Mutating an antibody Fv against a SpoVT-AbrB domain-containing protein

The starting design is an antibody Fv modelled against a SpoVT-AbrB domain-containing protein from Alphaproteobacteria.

Target sequence, possibly a single domain of that protein: MSAVISVRNGSVYLPAEVVQTYFPDIDAVIVLIRDDRLLVMPVHQATAGGCLLKLRNAKGDRVASARDVFLDQDRLDLIAEELPAHWISEQGALCAELPDQMQS

Starting design: VH: QVQLQESGPGLVKPSETLSLTCTVSGGSVSRDSWSWIRQPPGKGLEWIGYIYSSVVTNYNPSLKSRVTISVDTAKNQFSLNLNSVTAADTAVYYCAREGVLTEDTESKVYAMDVWGQGTPVTVSS VL: DIVMTQSPLSLPVTPGEPASMSCRSSQSLLNYFGNNILDWYLQKPGQSPQLLIYLASKRYSGVSDRFSGSGSGTNFTLKISRVEAEDVGVYYCMQDLTAPYTFGPGTKVDIK

Structure prediction before any mutation:
Amino acid sequence: MSAVISVRNGSVYLPAEVVQTYFPDIDAVIVLIRDDRLLVMPVHQATAGGCLLKLRNAKGDRVASARDVFLDQDRLDLIAEELPAHWISEQGALCAELPDQMQS
Amino acid sequence: QVQLQESGPGLVKPSETLSLTCTVSGGSVSRDSWSWIRQPPGKGLEWIGYIYSSVVTNYNPSLKSRVTISVDTAKNQFSLNLNSVTAADTAVYYCAREGVLTEDTESKVYAMDVWGQGTPVTVSS
Amino acid sequence: DIVMTQSPLSLPVTPGEPASMSCRSSQSLLNYFGNNILDWYLQKPGQSPQLLIYLASKRYSGVSDRFSGSGSGTNFTLKISRVEAEDVGVYYCMQDLTAPYTFGPGTKVDIK
Repeated sequence: MSAVISVRNGSVYLPAEVVQTYFPDIDAVIVLIRDDRLLVMPVHQATAGGCLLKLRNAKGDRVASARDVFLDQDRLDLIAEELPAHWISEQGALCAELPDQMQS
Repeated sequence: QVQLQESGPGLVKPSETLSLTCTVSGGSVSRDSWSWIRQPPGKGLEWIGYIYSSVVTNYNPSLKSRVTISVDTAKNQFSLNLNSVTAADTAVYYCAREGVLTEDTESKVYAMDVWGQGTPVTVSS
Repeated sequence: DIVMTQSPLSLPVTPGEPASMSCRSSQSLLNYFGNNILDWYLQKPGQSPQLLIYLASKRYSGVSDRFSGSGSGTNFTLKISRVEAEDVGVYYCMQDLTAPYTFGPGTKVDIK
């Protein structure tokens, strides 16, 4: 249920443990920002307008480049390491709160 | 500075389980990746497997039915169990840390940058 | 599995002379980001392997600039500009682009 992810410059970084747990056999994701929440939804094919879930190394760390999503929210320059994330069964997505909402 | 030291019995009987431990000092076994590698007498190096972030394991397919790599965070150690050994498993066994050497942009590169001194293991009656 | 080969398997050298050895892979070692995921290790007699080169061409910290790596895709070279006695040992290339990690058979460098 609990996970940690990172966001840097319009890219979403999923550690290998998170990938094994929530994105097994997944090569693409849909990335959305809603109400200062980041949603990462596994999709079986990239044809649904998803982002490629690129392999960073042989360990299974992956990254999705979603610059358009972050740019549309004026957050392209956001750097947030080790964000707490949790799975939302109703939406079939991993969810994390973006830190600008948590800071003054 | 990370340092690694293998320990375990130097002699194991055929069909028994080989159990080795690598003690990590100067770093945390919970971070990075930790590998076992072996070298039969007069031969080259064979990667056995790794454990990454304490939970993600990967094993050489040639051994995967017999091998288990695990972590003991309280003792800052990681271990190798190799079941049902034969004479073919006679080798020097090395533990190694895979440290992060580059992490710019989206790539994240690891390499085996710290090795233990190796421990010889003989499988014999 | 990616098969790694090395040549020559035995390389006699004279101190002060250059040395060169090759490593080939059965598949490209380029990752998604254009990096060649190939490492070189030296195992001196009676010692553990030590990392020399990573990403095909980058020297690990503390490694002499007499060592240089080059190549891309499936064909890689390690060069020693002037061999010293301490360079004796077996040089292994290894790929860690995909598991299982695989080593070449080694090039044994020895003084003539």

Every structure and binding outcome here comes from computation, not from measurement. Residues are numbered sequentially along each chain, and binder positions are marked heavy or light.

The Fv sits mainly on the target loop running from Lys54 to Asp61. Target Lys59 is the focus: it forms a salt bridge with heavy Glu98, hydrogen bonds with heavy Ser33 and light Tyr101, and lies against heavy Tyr50, Tyr52 and Tyr110. In CDR-H3, heavy Glu103 pairs with target Arg8 and Arg56, and heavy Glu106 with target Lys54. Heavy Val55 and Val56 rest on a target helix around Glu17, while light Tyr32 and Phe33 cover target Lys54. Each candidate is built from and compared with the reference, the best design so far, which is initially this one.

1. Heavy Thr105Glu leaves predicted binding about the same, and the reference stands. Both residues at this CDR-H3 position make a backbone hydrogen bond to Tyr13, in a target strand. A bond made through the main chain can survive a change of side chain, which may explain the tie.

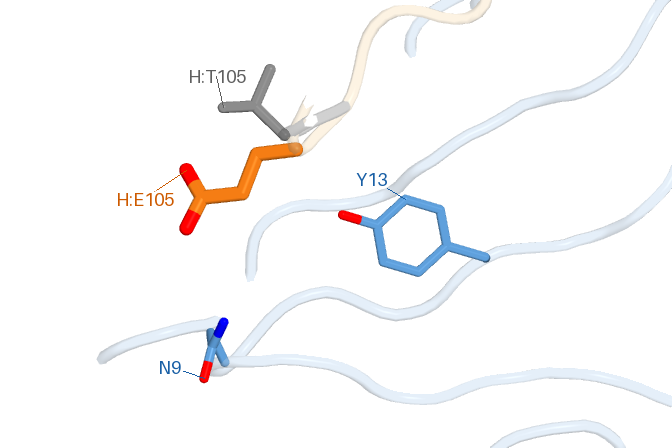
Heavy Thr105Glu beside target Asn9 and Tyr13, with the old side chain in gray, the new one in orange and target residues in blue. Each close-up shows one of several predicted models, with close polar atoms joined by dashes; a bond that most other predictions lack is treated as absent in the text.

2. Heavy Glu106Gln/Ser107Arg with light Leu97Met underperforms badly in silico and is dropped. In the reference, heavy Glu106 pairs with target Lys54, hydrogen bonds to target Ser11 and lies against target Tyr13 and Val63, while the other two positions only graze the target. The candidate cannot be placed reliably, so its contacts are unknown. Removing an acid and adding a base near target Lys54 and Arg56 plausibly spoils the charge match, but no mutation can be singled out.

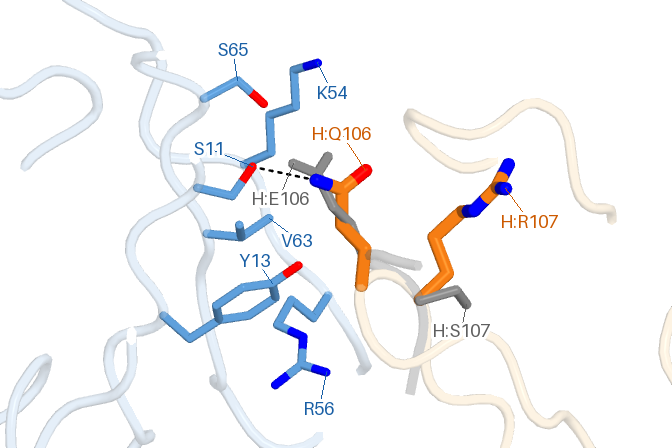
Heavy Glu106Gln/Ser107Arg with target Ser11, Tyr13, Lys54, Arg56 and Val63.

3. With heavy Ser107Tyr, predicted binding is weaker, so serine stays. The serine hardly meets target Arg56, whereas the tyrosine lies against target Arg56 and Asn57 and hydrogen bonds to the backbone of target Ala58. Meanwhile, heavy Thr105 loses its bond to target Tyr13, and heavy Glu106 loses its hold on target Ser11 and Tyr13. The bulky ring seems to win its contacts at its neighbours' expense.

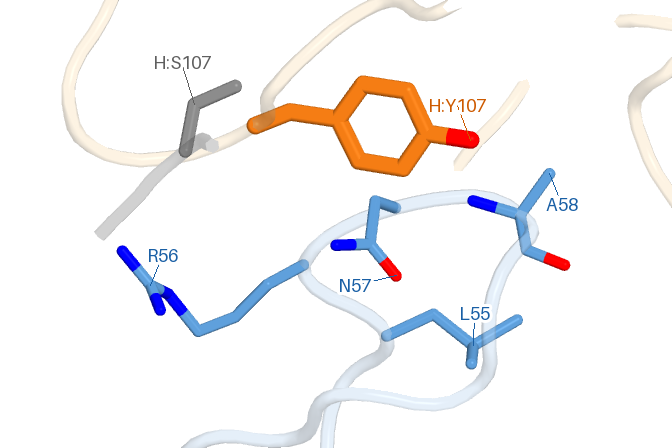
Heavy Ser107Tyr alongside target Leu55, Arg56, Asn57 and Ala58.

4. Heavy Ser107Ala/Tyr110Pro with light Tyr101His is predicted to destabilize the complex severely and is set aside. Heavy Tyr110 had rested against target Asn57 and Lys59, and light Tyr101, in CDR-L3, had touched target Ala58 and hydrogen bonded to the same lysine. No dependable binding arrangement emerges afterwards. Disruption of the aromatic walls around target Lys59 is a likely cause, though the mutations' effects cannot be separated.

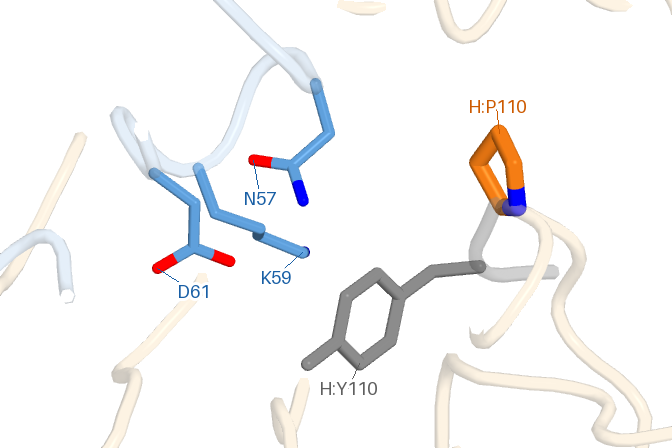
Heavy Tyr110Pro, superimposed on the reference pose, with target Asn57, Lys59 and Asp61.

5. Heavy Lys108Trp underperforms the reference in silico and is not kept. This CDR-H3 lysine lies against target Arg56 despite their like charges and makes a backbone hydrogen bond to target Asn57. Tryptophan still touches the arginine, but that bond disappears, as does the one from heavy Thr105 to target Tyr13. Accommodating the large ring may cost more than removing the repulsion saves.

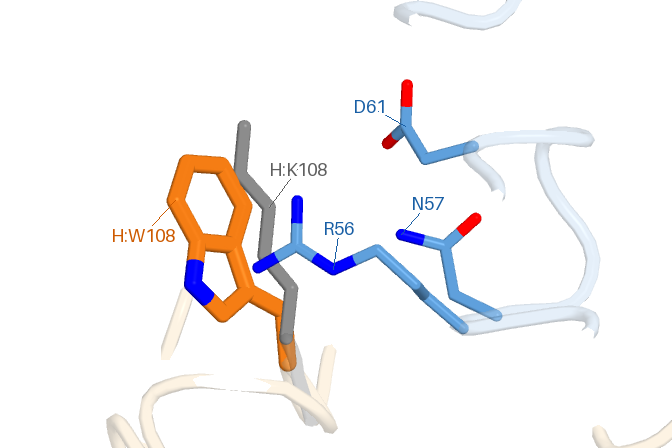
Heavy Lys108Trp near target Arg56, Asn57 and Asp61.

6. Light Leu97Met makes no appreciable difference in silico, and the reference is unchanged. Either side chain at this CDR-L3 position only brushes target Ala58. The bond from heavy Thr105 to target Tyr13 is lost here too, suggesting that its loss alone does not account for candidates 3 and 5.

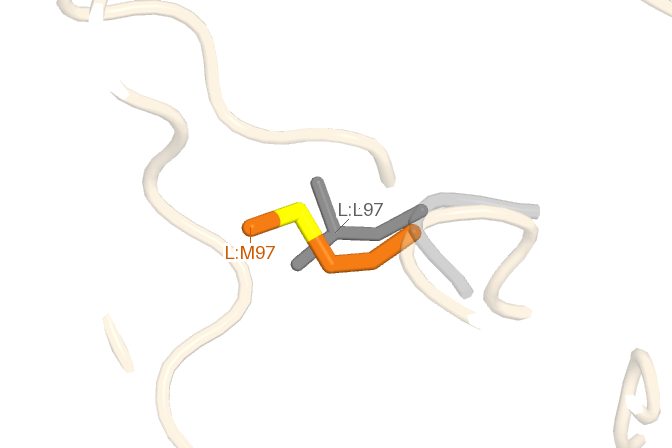
Light Leu97Met, with no target residue near enough to draw.

7. Light Tyr32Trp ties with the reference in predicted binding and is not carried forward. The CDR-L1 tyrosine covers target Lys54 and Leu55, while tryptophan covers target Leu52 and Lys54. Heavy Thr105 again loses its bond to target Tyr13. Exchanging one leucine contact for another looks like an even trade.

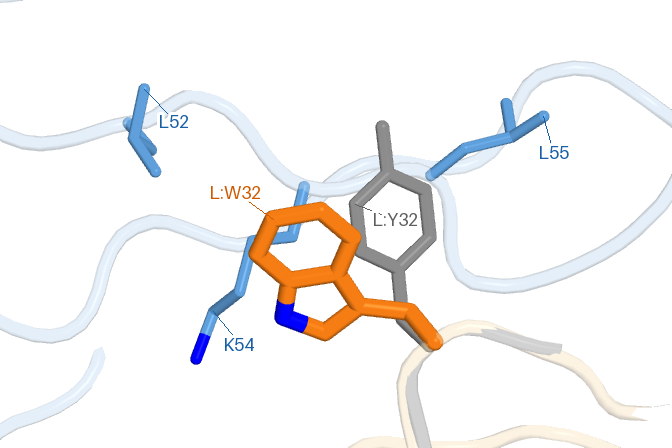
Light Tyr32Trp with target Leu52, Lys54 and Leu55.

8. Heavy Tyr52Pro makes predicted binding far weaker, so tyrosine remains. This CDR-H2 ring spans target Ala16, Lys59 and Asp61 and hydrogen bonds to the aspartate. With proline, the model finds no trustworthy placement for the Fv. Proline offers neither an aromatic face nor a hydroxyl, and it constrains the backbone, any of which could contribute.

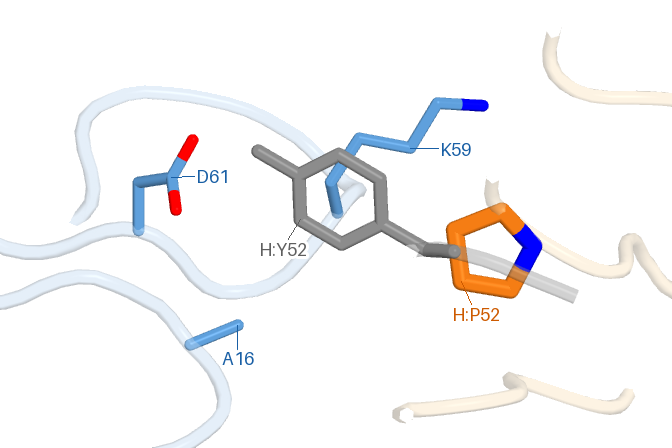
Heavy Tyr52Pro with target Ala16, Lys59 and Asp61.

9. Light Leu97Ile performs on a par with the reference in silico, and leucine is retained. Isoleucine also just skims target Ala58, and a new contact between light Phe33 and target Val63 brings no evident benefit. This peripheral position appears to accept similarly sized hydrophobic residues.

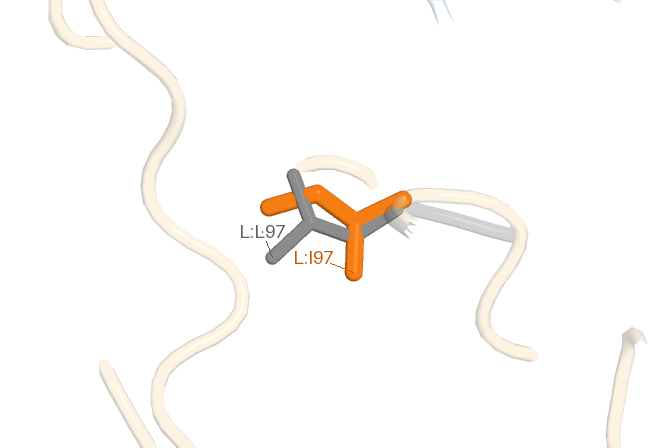
Light Leu97Ile, with no target residue within drawing range.

10. Heavy Tyr110Phe is predicted to stabilize the complex and becomes the reference. The ring, now without its hydroxyl, still lies against target Asn57 and Lys59, and heavy Lys108 gains a salt bridge to target Asp61. Heavy Tyr50 and Thr105 lose their hydrogen bonds to target Ala58 and Tyr13, respectively, and heavy Val56 leaves target Gln20. The ring seems to be the useful part, and removing the hydroxyl may let nearby residues settle more favorably.

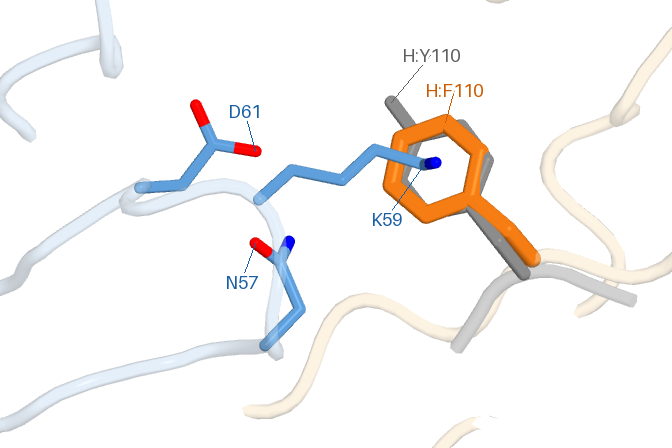
Heavy Tyr110Phe beside target Asn57, Lys59 and Asp61.

11. Heavy Thr105Glu with light Asp96Ser/Ala99Pro leaves predicted binding level with the new reference and is not adopted. Heavy Glu105 restores the backbone bond to target Tyr13, and heavy Asp104 and Ser107 add backbone bonds to target Arg56. However, heavy Glu106 lets go of target Ser11, Tyr13 and Val63. Light position 96 grazes target Ala58 before and after, and light Pro99 now does too. The gains and losses may simply cancel.

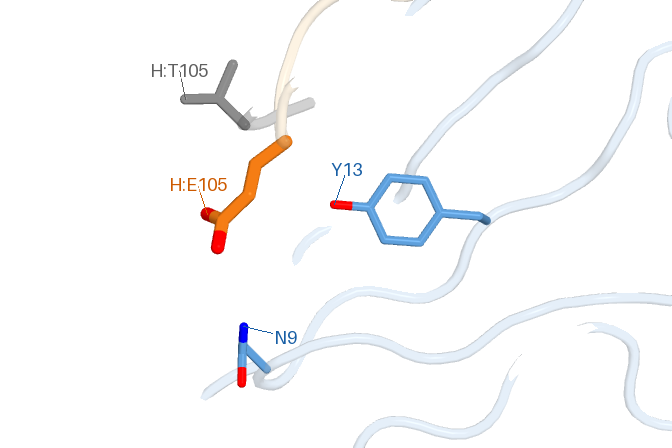
Heavy Thr105Glu near target Asn9 and Tyr13.

12. Heavy Tyr52Lys with light Phe33Tyr/Leu97Ile underperforms by a wide margin in silico and is discarded. Its placement is too uncertain to show new contacts. Lysine removes the ring that spanned target Ala16, Lys59 and Asp61 and could put a positive charge beside the target lysine. That reading fits candidate 8, but light Phe33 had covered target Lys54, and the light mutations may share the blame.

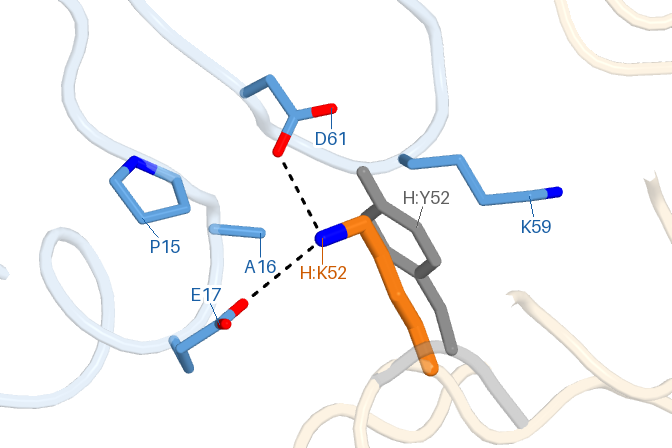
Heavy Tyr52Lys among target Pro15, Ala16, Glu17, Lys59 and Asp61.

13. For heavy Tyr52Val/Glu98Ser/Thr105Leu, predicted binding is much weaker, and the reference holds. No reliable complex is modelled. Valine is far smaller than the tyrosine beside target Lys59, and serine cannot replace the salt bridge from heavy Glu98 to that lysine. Since heavy Thr105 only skimmed target Arg56, damage to the lysine's pocket is the likelier explanation, although this combination cannot prove it.

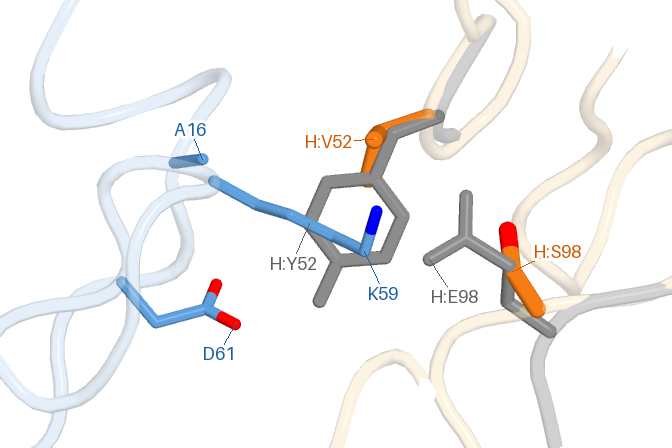
Heavy Tyr52Val/Glu98Ser, overlaid on the reference pose, with target Ala16, Lys59 and Asp61.

14. Heavy Thr102Trp/Thr105Glu with light Tyr60Phe outperforms the reference in silico and replaces it. Heavy Glu105 makes the backbone bond to target Tyr13, heavy Asp104 gains one to target Arg56, and heavy Val55 settles against target Glu17. Heavy Glu106 gives up target Ser11, Tyr13 and Val63. Neither heavy position 102, in CDR-H3, nor light position 60, in CDR-L2, touches the target consistently before or after. Candidate 11 shows similar shifts without improving, so the contacts do not clearly explain this gain, and the credit belongs to the combination.

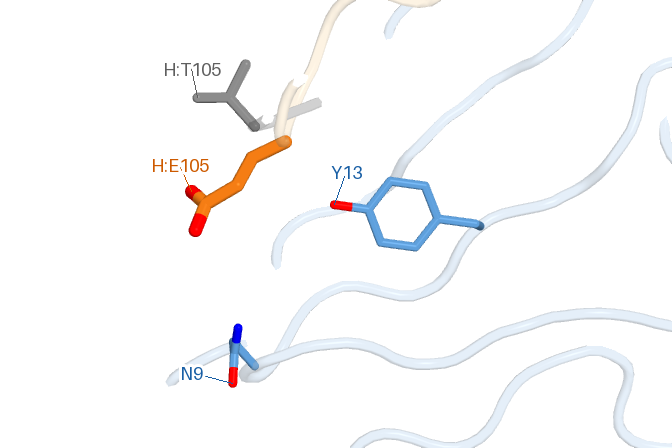
Heavy Thr105Glu with target Asn9 and Tyr13.

15. Heavy Phe110Ala is predicted to destabilize the complex greatly, so phenylalanine stays. Alanine makes no lasting contact where the ring met target Asn57 and Lys59. Heavy Ser33 loses its hydrogen bond to target Lys59, and heavy Lys108 loses its backbone bond to target Asn57 while coming to rest on target Arg56. The ring probably supports neighbouring interactions as well as making its own.

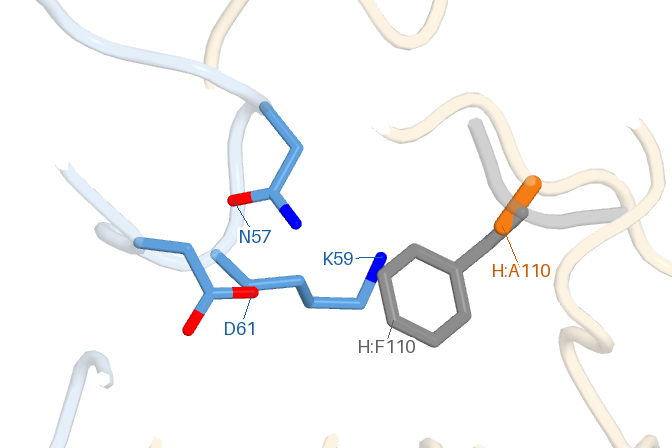
Heavy Phe110Ala beside target Asn57, Lys59 and Asp61.

The best design overall is candidate 14, which carries heavy Thr102Trp/Thr105Glu/Tyr110Phe and light Tyr60Phe. Its predicted binding is stronger than that of the starting design, and its interface is modelled with moderate confidence.

Final design: VH: QVQLQESGPGLVKPSETLSLTCTVSGGSVSRDSWSWIRQPPGKGLEWIGYIYSSVVTNYNPSLKSRVTISVDTAKNQFSLNLNSVTAADTAVYYCAREGVLWEDEESKVFAMDVWGQGTPVTVSS VL: DIVMTQSPLSLPVTPGEPASMSCRSSQSLLNYFGNNILDWYLQKPGQSPQLLIYLASKRFSGVSDRFSGSGSGTNFTLKISRVEAEDVGVYYCMQDLTAPYTFGPGTKVDIK

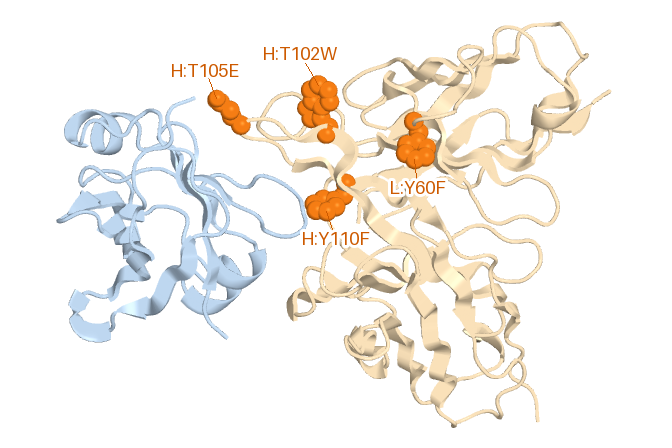
The whole final complex, with the target in pale blue, the binder in pale orange and side chains that differ from the start as orange spheres.

Against this target, the predictions favor an aromatic pocket around target Lys59, supplied with an acid and hydrogen-bonding partners. The clearest evidence is for tyrosine at heavy 52 and a ring at heavy 110, where phenylalanine does better than tyrosine and far better than alanine. Heavy Ser33, Tyr50 and Glu98 and light Tyr101 complete the pocket, though none is tested alone.

Beyond the pocket, the favored models keep acids at heavy 103 and 106 facing target Arg8, Arg56 and Lys54, backbone bonds from CDR-H3 to target Arg56 and Asn57, and aromatic residues at light 32 and 33 over target Lys54. Heavy 105 accepts threonine or glutamate, and light 97 accepts leucine, methionine or isoleucine. The predictions argue against bulky aromatics at heavy 107 or 108, against stripping rings from the pocket and, less certainly, against making heavy 106 and 107 more positive.